The target was a putative Se/S carrier protein-like domain-containing protein from Clostridiaceae, and the sequence used may be just one domain of it. Its binding site combined a stretch of helix, neighbouring strands and the C-terminal tail.

Target sequence: MKNMPEEESYYIAVFESKNHALQTYQHLEGLNLQQFQIIATPCKIKAGCSYSIRFDALEDLDVLIRETKRVHKKIASVYYVERTNRIRSFKKIKII

The starting binder was a 112-residue nanobody: EVQLVESGGGLVQAGGSLRLSCVASGISNPFYLAAWYRQPPGNERDWVATIEGSSTRYADSVKGRFTVSRDNAKNTLYLQMNSLEPEDTATYYCWDVLYGIWGQGTLVTVSS

Backbone model:
């Protein structure tokens, strides 16, 4: 059986700015929170050179929100991403 | 027009059980990605359980005692709460994550 992800789901947090994403990520790394990954922001969400934070479990959103506030940065939006074979869909989540 | 309505909360003695219901109206195929959260009195809202398709996950504090489930025919999300403890006292909220909709909350009070 092929073991590659024909289906994959995860979350992407897009920040107010590139600097917000990078500084938040540095903070999370300093806390050894390895469930968070820095990624290039997908072009479907935002064109240009920007960064976002990926995580795979919904419950980690609370951790991300809390830690982002602690370093005085701001999340602009969060997306639920599903990939089925080669097609990715992005659904914006209301986090408030 | 679109709403989630929780019910099933109330006063229960420690060791007891309750089943919370969250009924969706005005949307199709609710609760594909959904969660229960709770807010204890005077505290911040805490994650309780998540359902994603057929997968479920639980907070450590409720694992083994609580079960989240979905009935697609009734557009209803459930939280079965067993072996309740006073620390489970909170307002419980359901959340349909993909539609971005929260319920109004249902109060659970667990007396010692």
């Amino acid at each position: 059986m092929k073991n590659m992800p024909e289906e994959e789901s995860y979350y992407i947090a897009v920040f107010e700015s590139k600097n917000h994403a990078l500084q938040t990520y540095q903070h999370l790394e300093g806390l050894n929170l390895q469930q968070f990954q820095i990624i290039a922001t997908p072009c479907k969400i935002k064109a240009g050179c920007s960064y976002s934070i990926r995580f795979d479990a919904l419950e980690d959103l609370d951790v991300l929100i809390r830690e982002t506030k602690r370093v005085h940065k701001k999340i602009a939006s969060v997306y639920y991403v599903e990939r089925t074979n080669r097609i990715r869909s992005f659904k914006k989540i209301k986090i408030i | 027009e679109v709403q989630l309505v929780e019910s099933g909360g109330g006063l229960v003695q420690a060791g007891g059980s309750l089943r919370l219901s969250c009924v969706a109206s005005g949307i199709s195929n609710p609760f594909y990605l959904a969660a229960w959260y709770r807010q204890p009195p005077g505290n911040e809202r805490d994650w309780v359980a998540t359902i994603e398709g057929s997968s479920t996950r639980y907070a450590d504090s409720v694992k083994g005692r609580f079960t989240v489930s979905r009935d697609n025919a009734k557009n209803t999300l459930y939280l079965q709460m067993n072996s309740l403890e006073p620390e489970d006292t909170a307002t419980y909220y359901c959340w349909d994550v993909l539609y971005g909709i929260w319920g109004q909350g249902t109060l659970v009070t667990v007396s010692s």

Residues are numbered sequentially along each chain, not by an antibody scheme. All structures and binding outcomes here were computed, with no experimental measurements behind them.

At the start, the binder's Thr50, Trp95 and Val97 gathered around target Leu58 in the helix, the latter two also reaching target Ile93. Binder Trp47 and Arg57 met target Glu59. On the strands, binder Leu33 rested against target Tyr11 and Tyr80, and binder Leu98 against target Tyr80 and Lys91.

In the first trial, introducing S55R in CDR2 was predicted to raise binding. The serine had no steady partner, whereas the longer arginine hydrogen-bonded to target Ser9. Binder Tyr37 also gained a hydrogen bond to target Asp62 and binder Glu52 settled against target Tyr11, while binder Leu98 left target Tyr80, so the benefit may have been partly indirect. This design became the running best.

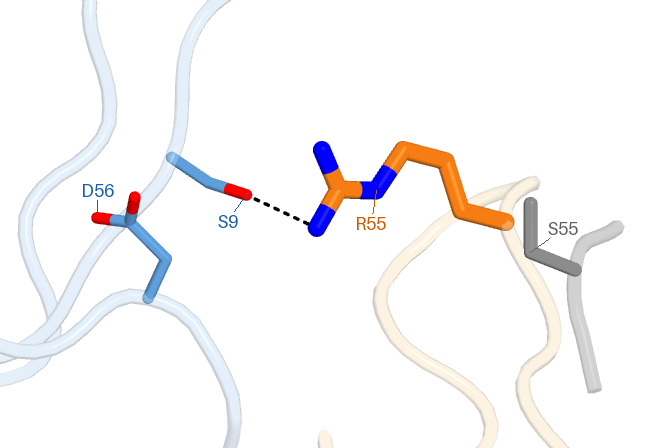
S55R is shown near target Ser9 and Asp56, with the old side chain gray, the new one orange and target residues blue. Each close-up shows one of several predicted models, with close polar atoms joined by dashes; the text follows the consensus of the predictions, so the two can differ.

Y32F, T50N and L98Y together likely made a far poorer binder than the running best. The edits removed the hydroxyl from binder Tyr32, which had hydrogen-bonded to target Glu82, put a polar amide beside target Leu58, and enlarged the side chain facing target Lys91. No reliable pose emerged, and the blame could not be divided.

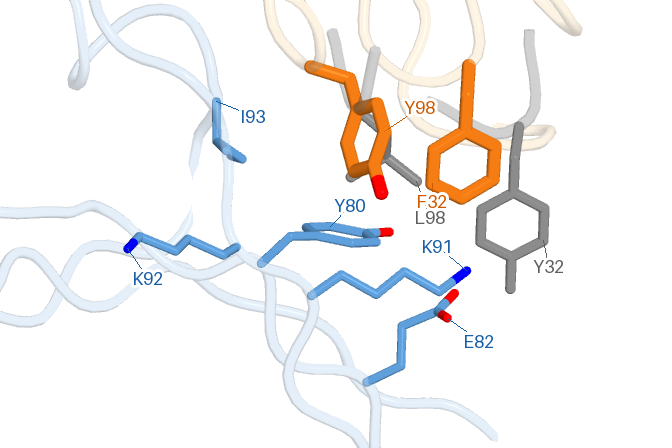
L98Y and Y32F are shown with target Tyr80, Glu82 and Lys91.

Carrying E52K, R57K and W95G, the binder was predicted to bind better than the running best. Binder Glu52 had contacted target Tyr11 and Tyr80; lysine instead hydrogen-bonded to target Ser9 and Tyr80, bringing positive charge near acidic residues. Binder Lys57 kept the salt bridge to target Glu59, while Gly95 in CDR3 gave up the tryptophan's contact with target Leu58. The pose shifted: the binder's framework residues Tyr37 and Arg45 reached target Ile95, and Arg45 bonded to the backbone of target Ile96, although CDR1 lost contacts with target Tyr11 and Glu82. All three edits were carried forward, with none individually credited.

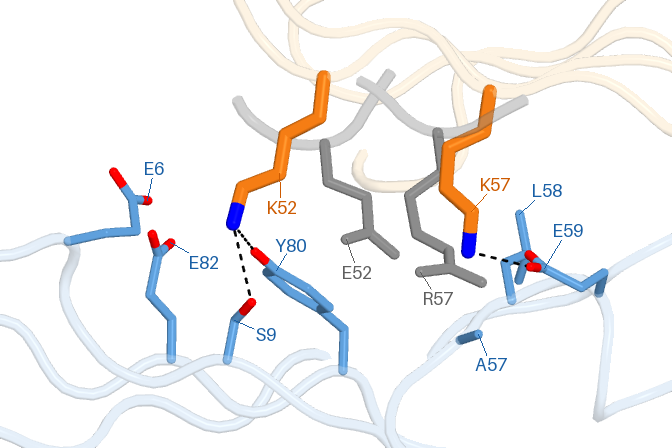
E52K and R57K are shown with target Ser9, Glu59, Tyr80 and Glu82.

Swapping in L33H and L98M was expected to leave the nanobody a much weaker binder. Both leucines had lain against target Tyr80, and the variant could not be placed confidently. Polar histidine and flexible methionine may have fitted that ring less well.

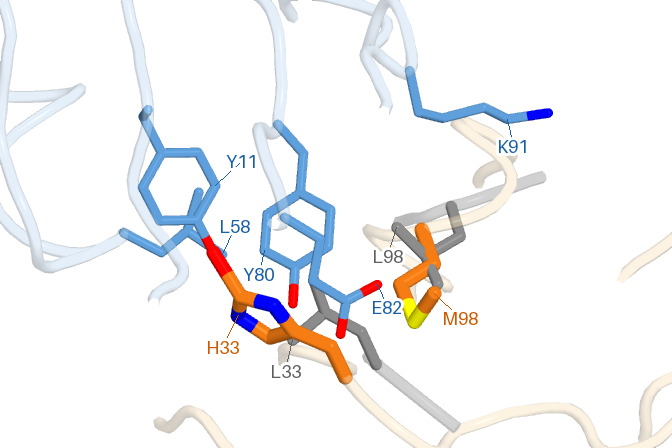
L33H and L98M are shown with target Tyr11, Tyr80 and Lys91.

The computed verdict on K52Y was reduced binding. Lysine had hydrogen-bonded to target Ser9 and Tyr80, whereas tyrosine leaned on Ser9 and bonded to target Tyr80 and Glu82. At the tail, binder Tyr37 gained target Ile96, but binder Arg45 lost target Ile95. The rigid ring may have disturbed the wider fit despite finding partners of its own.

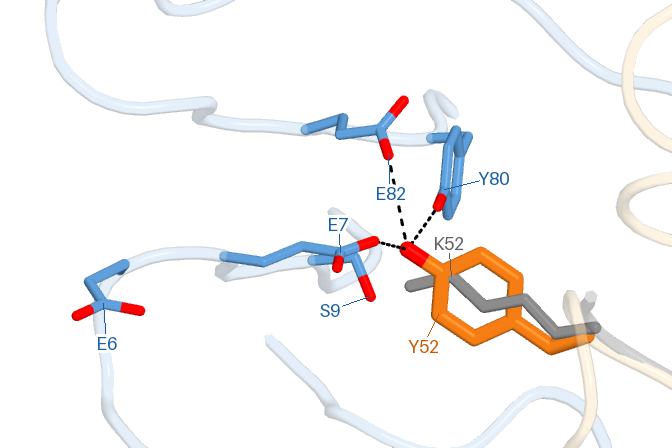
K52Y is shown with target Ser9, Tyr80 and Glu82.

Introducing K52I was predicted to leave binding about the same. Isoleucine lost the lysine's hydrogen bonds and only grazed target Tyr11 and Tyr80, while binder Leu98 gained contact with target Lys91. Those bonds therefore seemed dispensable, or replaceable by packing elsewhere. The running best kept Lys52.

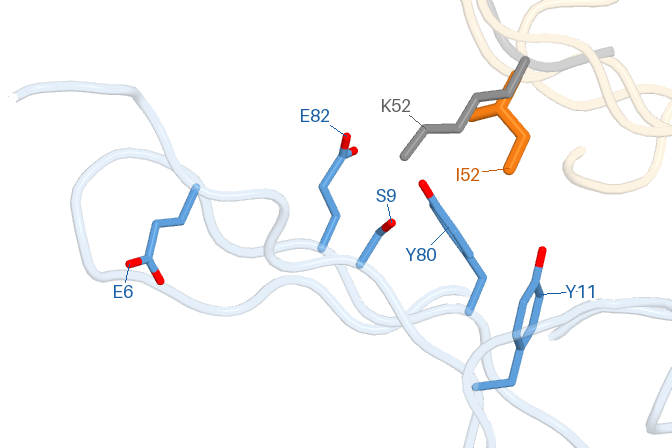
K52I is shown with target Ser9, Tyr11 and Tyr80.

V97W in CDR3 likely gave a far poorer binder than the running best. Valine had nestled against target Ile93, and with tryptophan no dependable pose was found. The large indole probably needed more room than this hydrophobic patch offered.

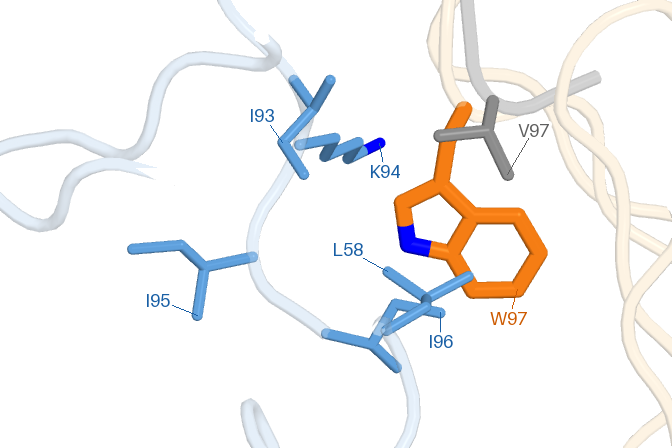
V97W is shown with target Leu58, Ile93 and Ile95.

With K52G, R55S and V97I, the binder was modelled as binding worse than the running best. Glycine surrendered the hydrogen bonds to target Ser9 and Tyr80. Binder Arg55 had by then no steady partner, and serine in its place bonded to target Ser9, while binder Ile97 reached target Leu58 as well as Ile93. The pose shifted, bringing binder Tyr32 onto target Glu82 and Lys91 but costing the framework its packing on target Ile95 and a salt bridge to target Asp62. Those losses may have outweighed the gains.

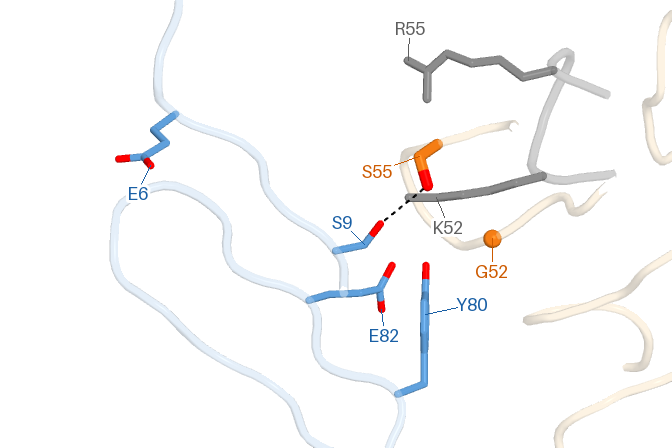
K52G and R55S are shown with target Ser9, Tyr80 and Glu82.

Swapping in G100S was expected to make the nanobody a stronger binder. This CDR3 glycine had made no lasting contact; serine sat against target Lys94 and hydrogen-bonded to its backbone. A small polar residue plausibly suited the tail's accessible backbone, and the edit joined the running best.

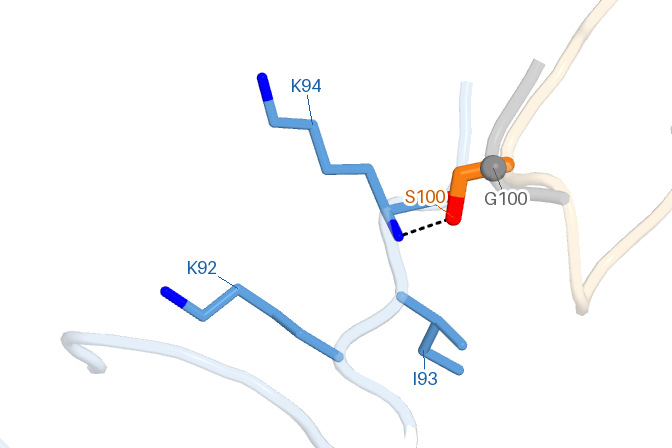
G100S is shown with target Lys92, Ile93 and Lys94.

The predicted verdict on Y32T, L33S and K52T was sharply reduced binding. Binder Tyr32 had only brushed target Glu82, but binder Leu33 had packed against target Tyr80, and binder Lys52 had by then a salt bridge to Glu82 alongside its hydrogen bonds. The shorter polar replacements may have fallen short of these partners, though there was no trustworthy pose to inspect.

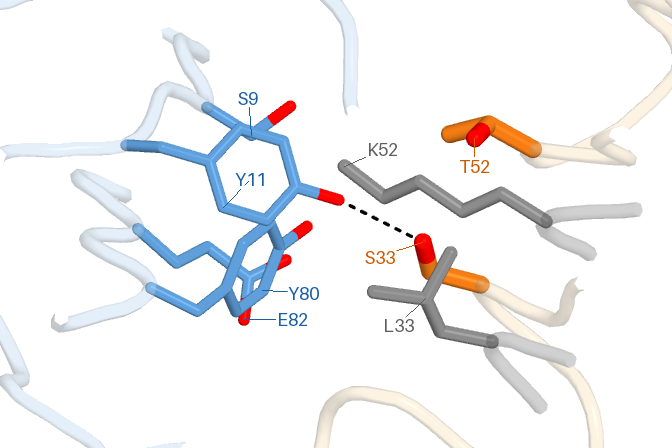
K52T and L33S are shown with target Ser9, Tyr11, Tyr80 and Glu82.

Introducing N29D in CDR1 left predicted binding essentially intact. Neither asparagine nor aspartate held a steady contact with the target, which probably explained why the added charge mattered little. The edit was not kept.

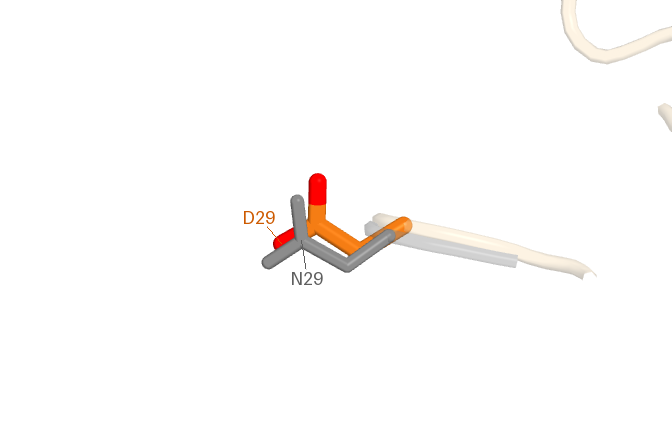
N29D is shown with no target residue close enough to be drawn.

T50P in CDR2 likely produced a much poorer binder than the running best. Threonine had lightly touched target Leu58, and proline just reached target Glu59. Binder Trp47 gained contacts with target Leu58 and Asp62, but binder Tyr37 and Arg45 came off target Ile95, and binder Lys52 lost its bond to target Tyr80. Proline restricts the backbone and lacks an amide hydrogen, so it may have distorted the binding face.

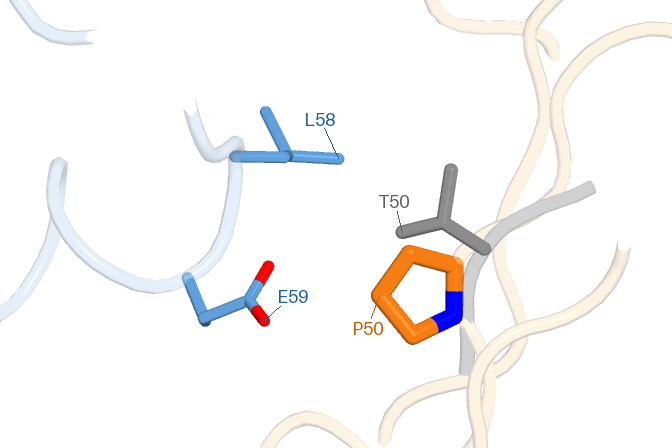
T50P is shown with target Leu58 and Glu59.

Carrying L33N, the binder was predicted to bind far worse than the running best. Asparagine exchanged leucine's packing on target Tyr80 for a hydrogen bond to target Tyr11. The backbone of binder Leu98 also bonded to target Lys91, while binder Arg45 lost target Ile95. This single edit suggested that new hydrogen bonds could not replace a nonpolar side chain against the aromatic ring.

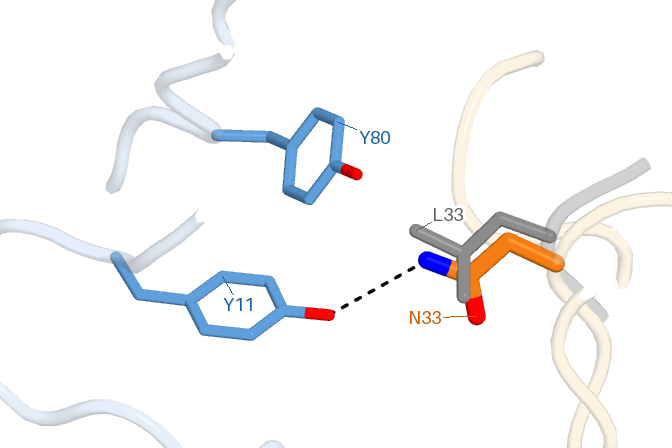
L33N is shown with target Tyr11 and Tyr80.

Swapping in L33N, G53I and S100G was expected to leave a far weaker binder. No convincing pose was obtained. The edits removed the leucine that met target Tyr80 and the serine that held target Lys94, both favored in single-edit trials. Binder Gly53 had no stable contact, and the effect of isoleucine there could not be separated.

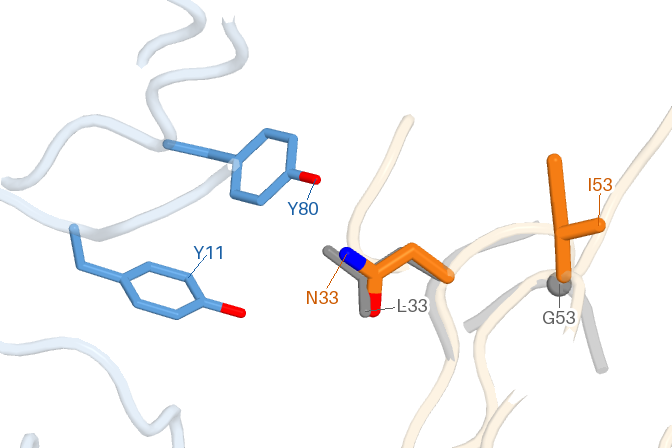
G53I and L33N are shown with target Tyr11 and Tyr80, the variant laid onto the earlier design's pose.

The computed verdict on T50Y and V97I was greatly reduced binding. Tyrosine packed against target Leu58, which threonine had only skimmed, and isoleucine added Leu58 to valine's contact with target Ile93. Binder Lys57 gained packing on target Glu59 and binder Ser100 a bond to the backbone of target Lys92, while binder Arg45 lost target Ile95. These contacts did not readily explain so large a drop.

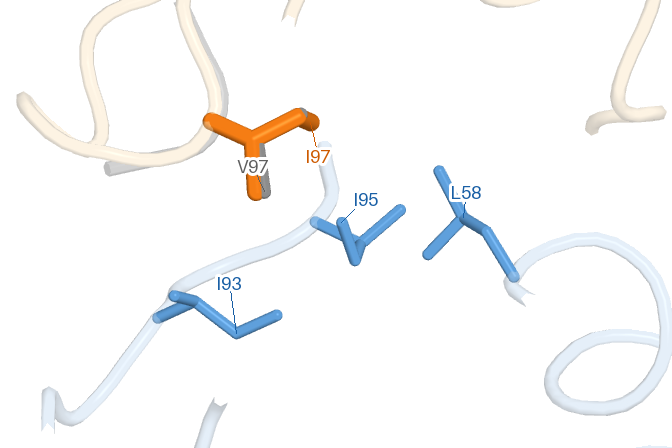
V97I is shown with target Leu58, Ile93 and Ile95.

Introducing Y32K and L98V was predicted to raise binding. Where the CDR1 tyrosine had scarcely met target Glu82, lysine formed a salt bridge, and the smaller valine preserved leucine's contact with target Tyr80. Binder Arg45 let go of target Ile96 and bonded to the backbone of target Ile95 instead. Charge pairing was a plausible contributor, but neither edit was tested alone. Both were kept.

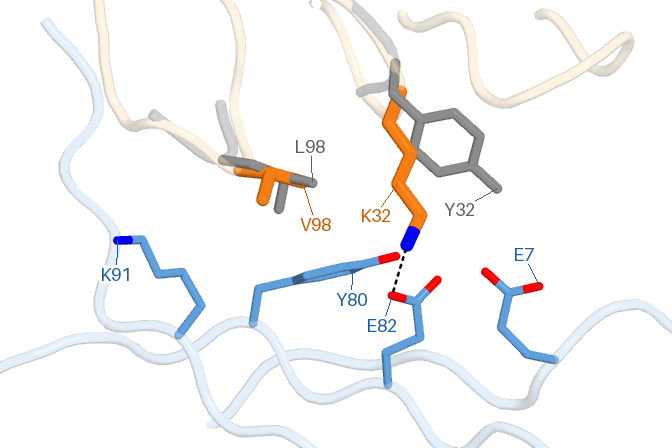
L98V and Y32K are shown with target Tyr80, Glu82 and Lys91.

That design was the overall best, carrying Y32K, E52K, S55R, R57K, W95G, L98V and G100S. It was predicted to bind far better than the start, through a confidently modelled interface.

Final sequence: EVQLVESGGGLVQAGGSLRLSCVASGISNPFKLAAWYRQPPGNERDWVATIKGSRTKYADSVKGRFTVSRDNAKNTLYLQMNSLEPEDTATYYCGDVVYSIWGQGTLVTVSS

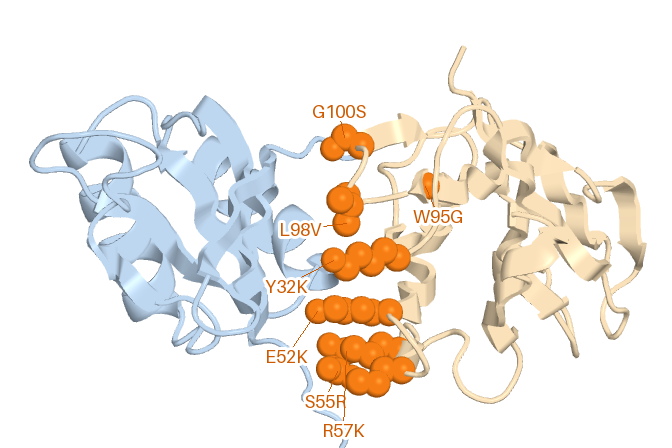
The final complex is shown with the target pale blue, the binder pale orange and side chains that differ from the start as orange spheres.

For this target, the predictions favored modest aliphatic side chains at the hydrophobic contacts: binder Leu33 and Val98 against target Tyr80, and binder Val97 against target Leu58. They favored positive charges opposite acidic residues, pairing binder Lys32, Arg45 and Lys57 with target Glu82, Asp62 and Glu59, respectively. Binder Trp47 also lay against Glu59, and binder Lys52 bonded to target Ser9 and Tyr80, although isoleucine did about as well when tried. At the tail, the favored design set the binder's aromatic Tyr37, Tyr93 and Trp102 around target Ile95 and Ile96, with binder Ser100 and Trp102 bonding to the backbone of target Lys94.

The predictions argued against a polar residue at binder position 33, proline at 50, tyrosine at 52, tryptophan at 97, and T50Y combined with V97I. Poorer variants repeatedly lost the packing of binder Arg45 on target Ile95, suggesting that this framework contact was worth preserving even when an edit offered new contacts elsewhere.